The target was Protein SlyX from Planctomycetia, possibly a single domain of it.

Target sequence: MTPSDPPTDARRLTDLEERLTHLQHLLDQLNAVVLGQARQVERLERELANYVTAVERLAQSGLGEDLPHEKPPHY

Starting minibinder sequence: SSELRDLVEEAQERPADGKEMIQEMLEELRRAVRELLERIRRGGGSDDDEEAAAEAEEAVRKAARKILEINRQMVRDLQRILRRIRDLDS

Every structure and outcome here was predicted by computation, and no binding was measured.

## Variant 1

The binder was mutated from L to V at position 26 and R to M at position 86. The predicted effect was negative. In the binder's first helix, L26 had rested against target L30, which the shorter valine only grazed. In the second helix, M86 kept the contact with target Y51. Lost reach at position 26 was a plausible cause, though untested alone.

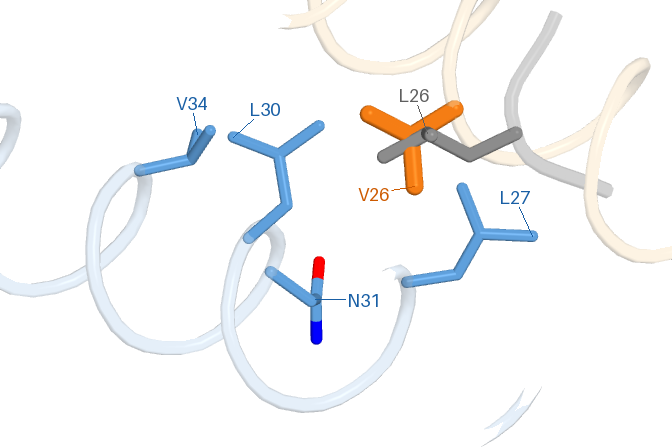
L to V at position 26 near target L27, L30 and N31, with the old side chain gray, the new one orange and target residues blue. Dashes in these pictures mark polar contacts in a single prediction; the description keeps to bonds found in a majority of the models.

## Variant 2

Changing I to V at position 40 left predicted binding about the same. Isoleucine had touched target L16, and valine touched target L13, L16 and L20. This leucine patch apparently accepted either branched hydrophobic residue. The starting design was retained.

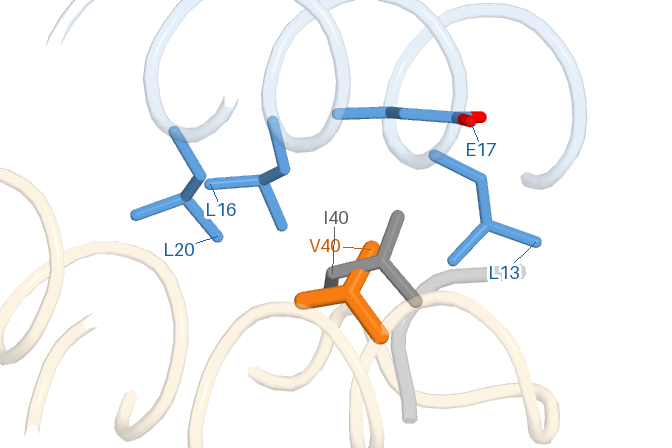
I to V at position 40, beside target L13, L16 and L20.

## Variant 3

This variant combined L to F at position 26, L to I at position 29 and L to Y at position 82. It was predicted to bind more weakly. F26 extended from target L30 to N31 and V34, while I29 and Y82 kept their partners, target L27 and L48. However, binder V33 and V75 lost contact with target L27 and Q40, suggesting that the new shapes disturbed packing nearby.

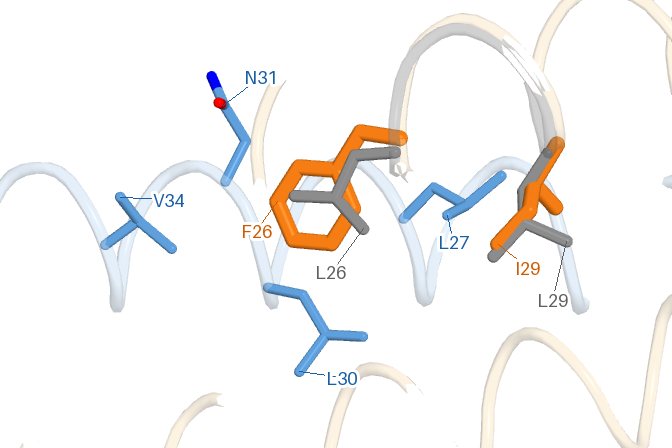
L to F at position 26 and L to I at position 29, with target L27, L30, N31 and V34.

## Variant 4

Mutating L to V at position 29, A to P at position 56 and I to M at position 67 brought a large predicted loss. The model could no longer place the binder reliably. Binder L29 had packed against target L27, and I67 against target L30 and V34. Proline, which lacks a backbone NH, may have disrupted the second helix, but its effect was not isolated.

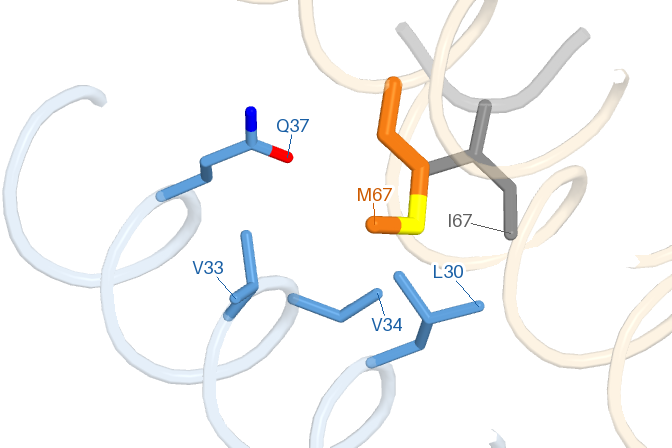
I to M at position 67, near target L30, V34 and Q37.

## Variant 5

With L to G at position 68, the binder was predicted to bind more tightly. Both residues only brushed target Q37, so local contacts did not explain the gain. Elsewhere, binder A11 met target L48, binder L26 reached target V34, and binder K19 formed a salt bridge with target E45, although some other packing was lost. The helices may have settled differently. This became the best design so far.

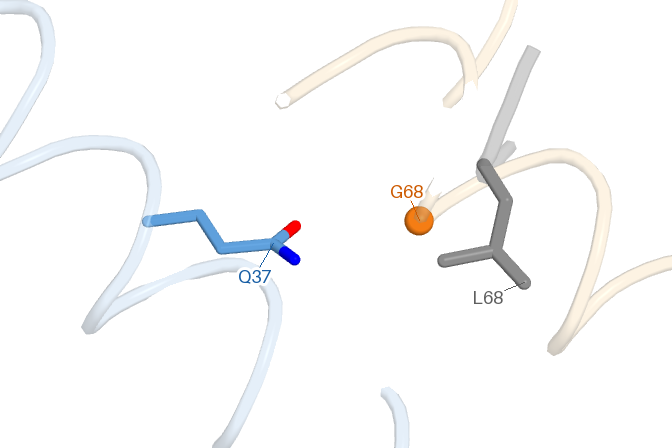
L to G at position 68, near target Q37.

## Variant 6

Next came L to R at position 37 and S to V at position 46, a pair favored by the calculation. R37 kept leucine's packing against target L20 but not against E17 or Q24. Arginine's long stem can cover a hydrophobic surface while its charge stays in water. V46 lay against target R12, which serine had scarcely reached. Either could have supplied the gain, and both were carried forward.

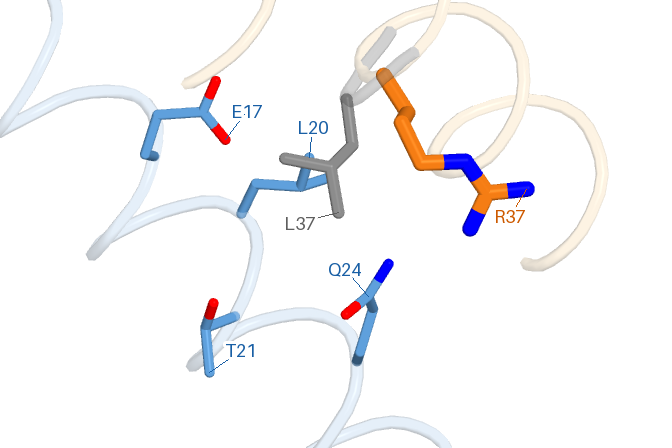
L to R at position 37, with target E17, L20 and Q24.

## Variant 7

The mutations were V to W at position 8, R to L at position 37 and M to Y at position 74. The result was a predicted loss. W8 spread from target V52 onto L48 and A49, L37 regained target E17, and Y74 hydrogen-bonded to target E45. Yet the contacts that binder A11, K19 and L26 had gained in variant 5 disappeared, so the larger rings may have displaced useful interactions.

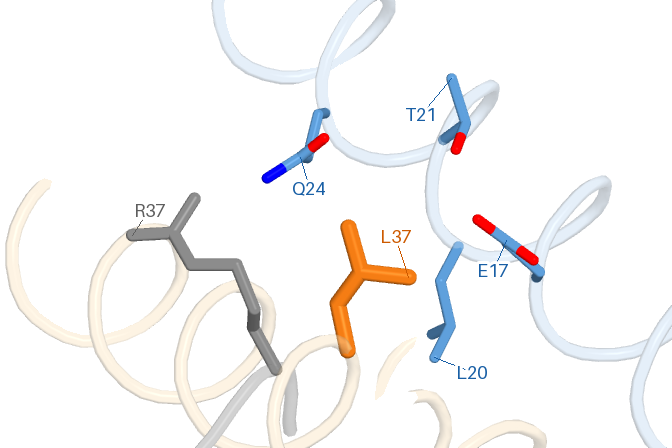
R to L at position 37 near target E17, L20 and Q24, with the old binder laid onto the new pose.

## Variant 8

On its own, L to Y at position 29 was disfavored by the calculation. Tyrosine still touched target L27, but binder L26 lost target V34, and binder K19 lost its salt bridge with target E45. A bulky ring probably fitted this spot less well than leucine, shifting the first helix.

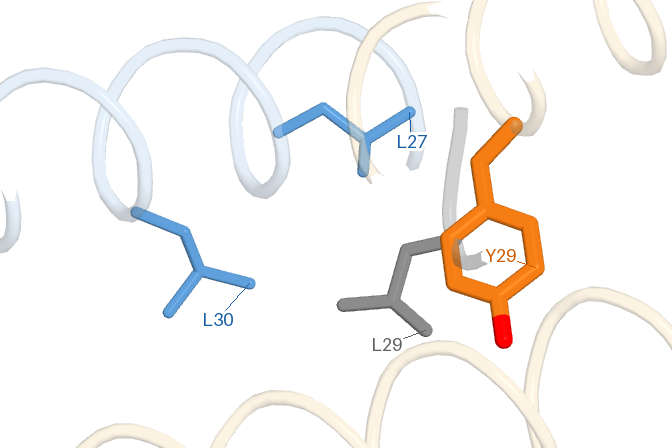
L to Y at position 29, beside target L27 and L30.

## Variant 9

This variant carried L to N at position 29, E to Q at position 50 and D to G at position 89. It was predicted to bind far more weakly. The small, polar N29 hardly reached target L27. Neutral Q50 gave up the salt bridge with target R12, hydrogen-bonding to target R19 instead. Position 89 stayed peripheral. Lost packing and lost charge pairing may both have mattered.

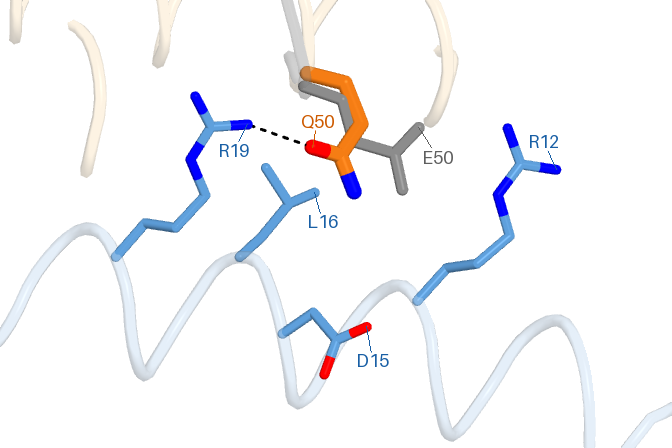
E to Q at position 50, with target R12, L16 and R19.

## Variant 10

Together, N to H at position 71 and I to V at position 81 had little predicted effect. Histidine preserved asparagine's contact with target Q37 and hydrogen bond to Q40, adding packing against Q40. The shorter V81 drew back from target L48. The mutations may have been neutral or offsetting, and neither was kept.

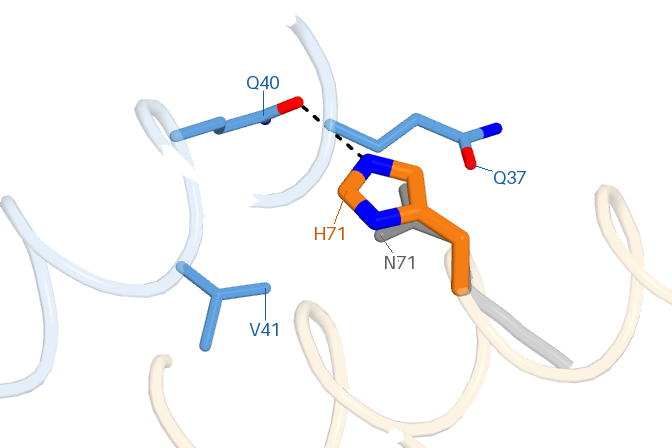
N to H at position 71, beside target Q37 and Q40.

## Variant 11

For I to E at position 85 and R to N at position 86, the predicted effect was strongly negative. Binder I85 had covered target L48, while R86 had paired with target E47 and leaned on Y51. Neither replacement held a lasting contact. A carboxylate suits a leucine surface poorly, and asparagine lacks arginine's reach and charge.

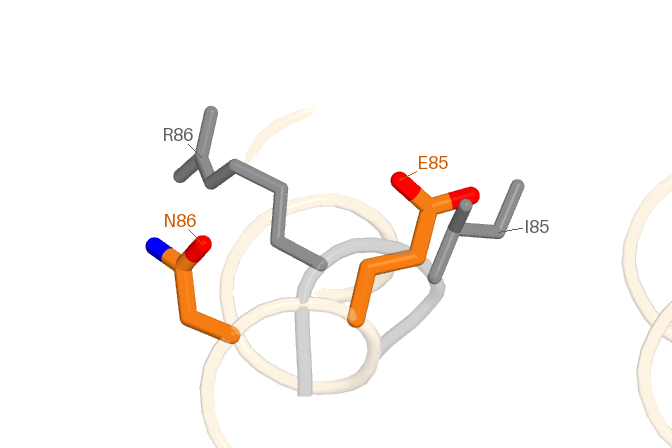
I to E at position 85 and R to N at position 86, with the old binder laid onto the new pose and no target residue close enough to draw.

## Variant 12

Replacing V with L at position 75 gave a predicted loss. Valine had nestled against target Q40 and L44, whereas leucine made no stable contact with the target. Since both are hydrophobic, size or shape was the likelier problem.

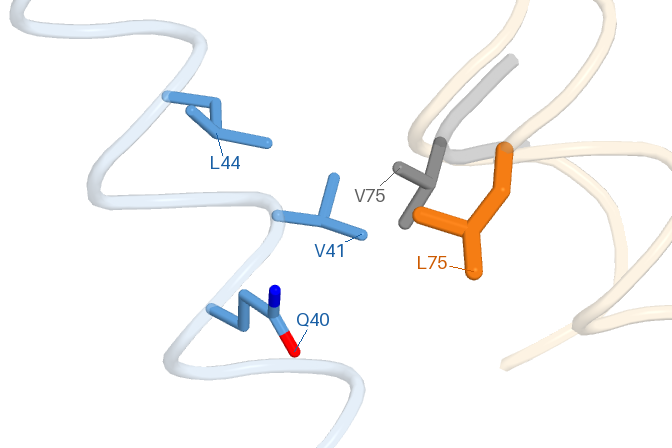
V to L at position 75, near target Q40 and L44.

## Variant 13

Here L to Y at position 29 was joined by E to L at position 57 and R to E at position 86. The calculation strongly disfavored the variant and found no dependable binding arrangement. Binder E57 and R86 had formed salt bridges with target R19 and E47. Removing one charge and reversing the other probably deepened the loss seen with Y29 alone.

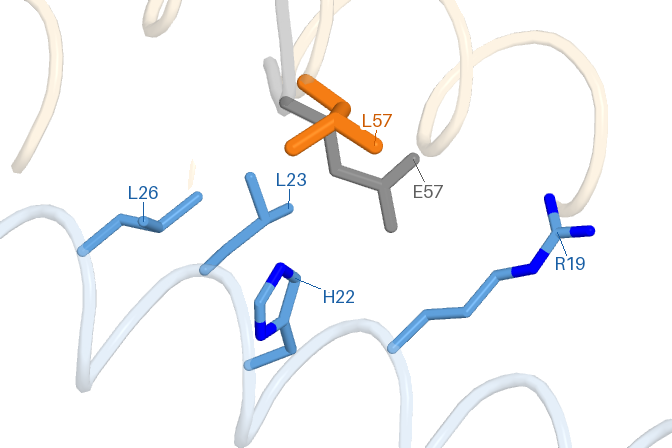
E to L at position 57, near target R19 and L23.

## Variant 14

With V to Q at position 33 and E to W at position 50, predicted binding was weaker. Q33 kept target L27 and added L23, but set a polar amide among leucines. W50 lay across target D15, L16 and R19, sacrificing the salt bridge with R12. Broader contact apparently did not offset a poorer chemical match.

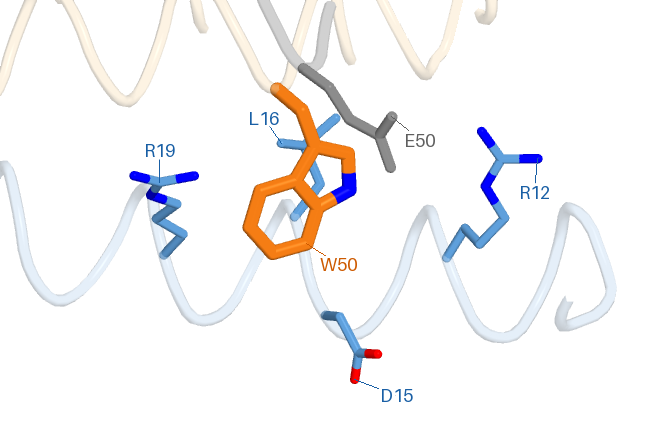
E to W at position 50, with target R12, D15, L16 and R19.

## Variant 15

Combining R to Y at position 30, N to H at position 71 and L to I at position 82 produced a predicted gain. R30 had hydrogen-bonded to target N31. Tyrosine packed against target L27 and N31 and hydrogen-bonded to D28 and the L27 backbone, suiting this partly polar surface. H71 behaved as in variant 10, and I82 added target L44 to its contacts with E47, L48 and Y51. No mutation could be credited alone, and all three entered the best design so far.

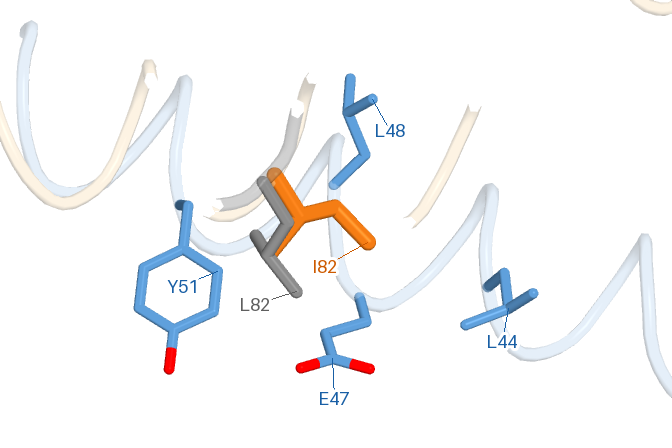
L to I at position 82, with target L44, E47, L48 and Y51.

## Variant 16

The calculation was essentially indifferent to R to K at position 86. Lysine kept the packing against target Y51 and added a hydrogen bond to it. Either long, positive side chain seemed adequate, and arginine stayed.

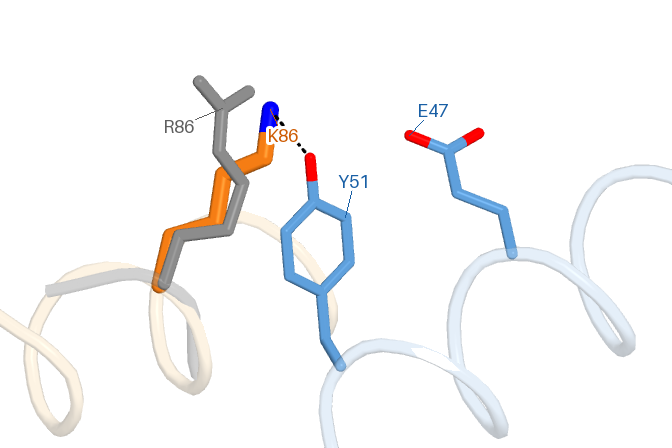
R to K at position 86, beside target E47 and Y51.

## Variant 17

Mutating L to G at position 29 and A to L at position 53 had a strongly negative predicted effect. Glycine left no side chain to cover target L27. Binder A53 had only skimmed target L16, R19 and L23, whereas leucine pressed against R12 and L16. These changed neighbors suggested that the binder had slid along the target.

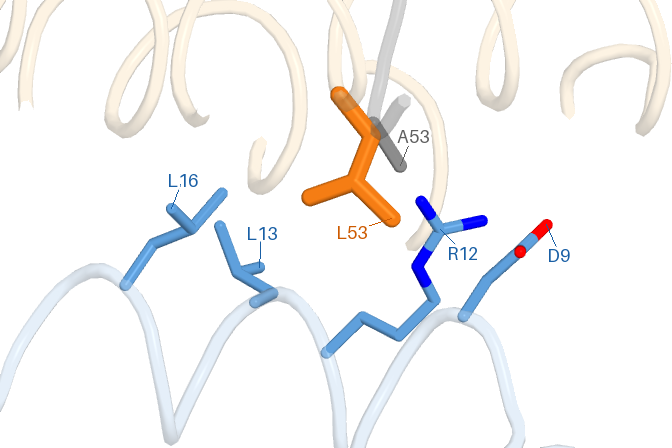
A to L at position 53 near target R12 and L16, with the old binder laid onto the new pose.

## Variant 18

This variant introduced H to Y at position 71, V to G at position 75 and I to V at position 82. The predicted loss was large, and the complex could not be modelled with confidence. The original residues had contacted the target from Q37 to Y51. Shrinking both side chains that touched target L44 plausibly undermined that stretch, though Y71 may also have contributed.

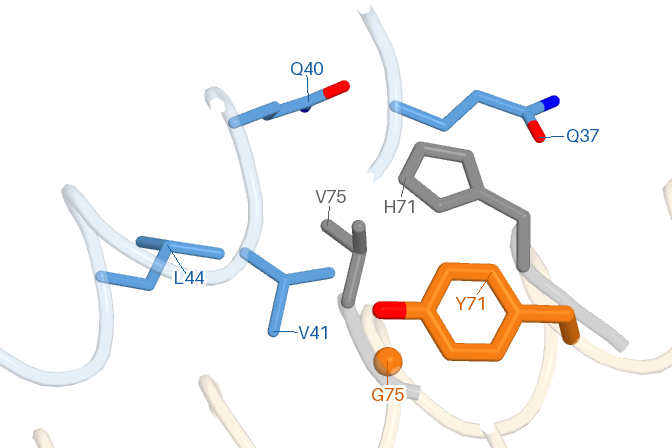
H to Y at position 71 and V to G at position 75 near target Q37, Q40 and L44, with the variant laid onto the earlier design's pose.

## Variant 19

Changing V to A at position 8 and S to A at position 90 made no clear predicted difference. A8 largely let go of target V52, suggesting that this contact was dispensable, and neither residue at position 90 engaged the target steadily. Neither mutation was kept.

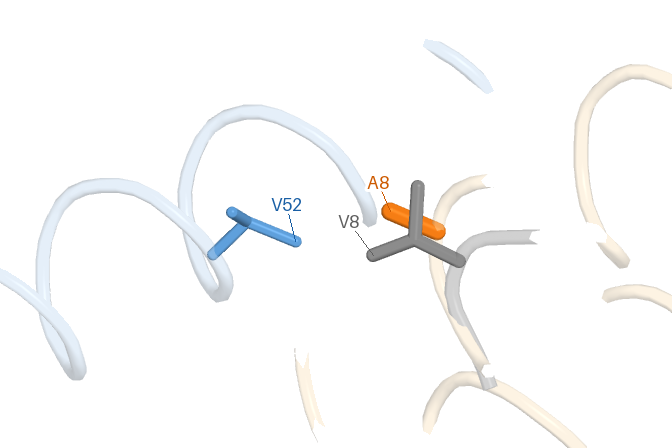
V to A at position 8, near target V52.

## The final design

Variant 15 was the best overall, predicted to bind far more tightly than the start, with a confidently modelled interface. It carried Y30, R37, V46, G68, H71 and I82.

Final sequence: SSELRDLVEEAQERPADGKEMIQEMLEELYRAVRELRERIRRGGGVDDDEEAAAEAEEAVRKAARKIGEIHRQMVRDLQRIIRRIRDLDS

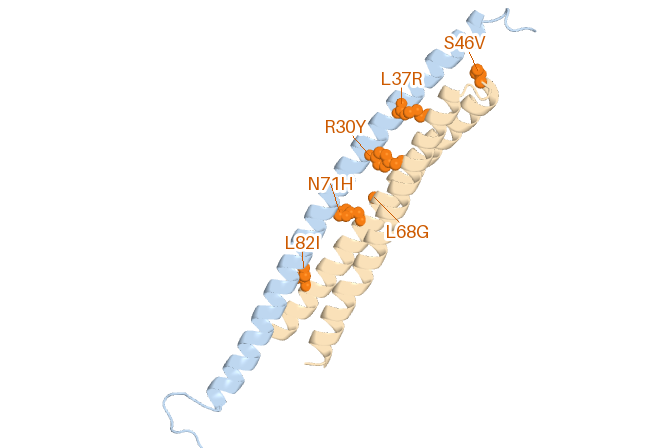
The final complex, with the target pale blue, the binder pale orange and side chains that differ from the start as orange spheres.

## What the target wants

The predictions favored hydrophobic side chains fitted along the target's leucine-rich helical surface. Binder L26, L29 and V33 covered target L27, L30 and V34, while binder V75, I82 and I85 covered target L44, L48 and Y51. Every variant replacing binder L29 fared worse, though only tyrosine was tested alone.

Around this core, the favored design paired acidic binder residues 47, 50 and 57 with target R12 and R19. It placed hydrogen-bonding side chains at binder positions 30, 37 and 71, facing target D28, Q24 and Q40, and a long, positive one at position 86.

The predictions argued against tyrosine at binder position 29 and leucine at 75. Less directly, from combined mutations, they disfavored helical proline, shrunken or polar core residues, and removal of the acids facing the target's arginines. Additional contacts alone did not ensure tighter predicted binding.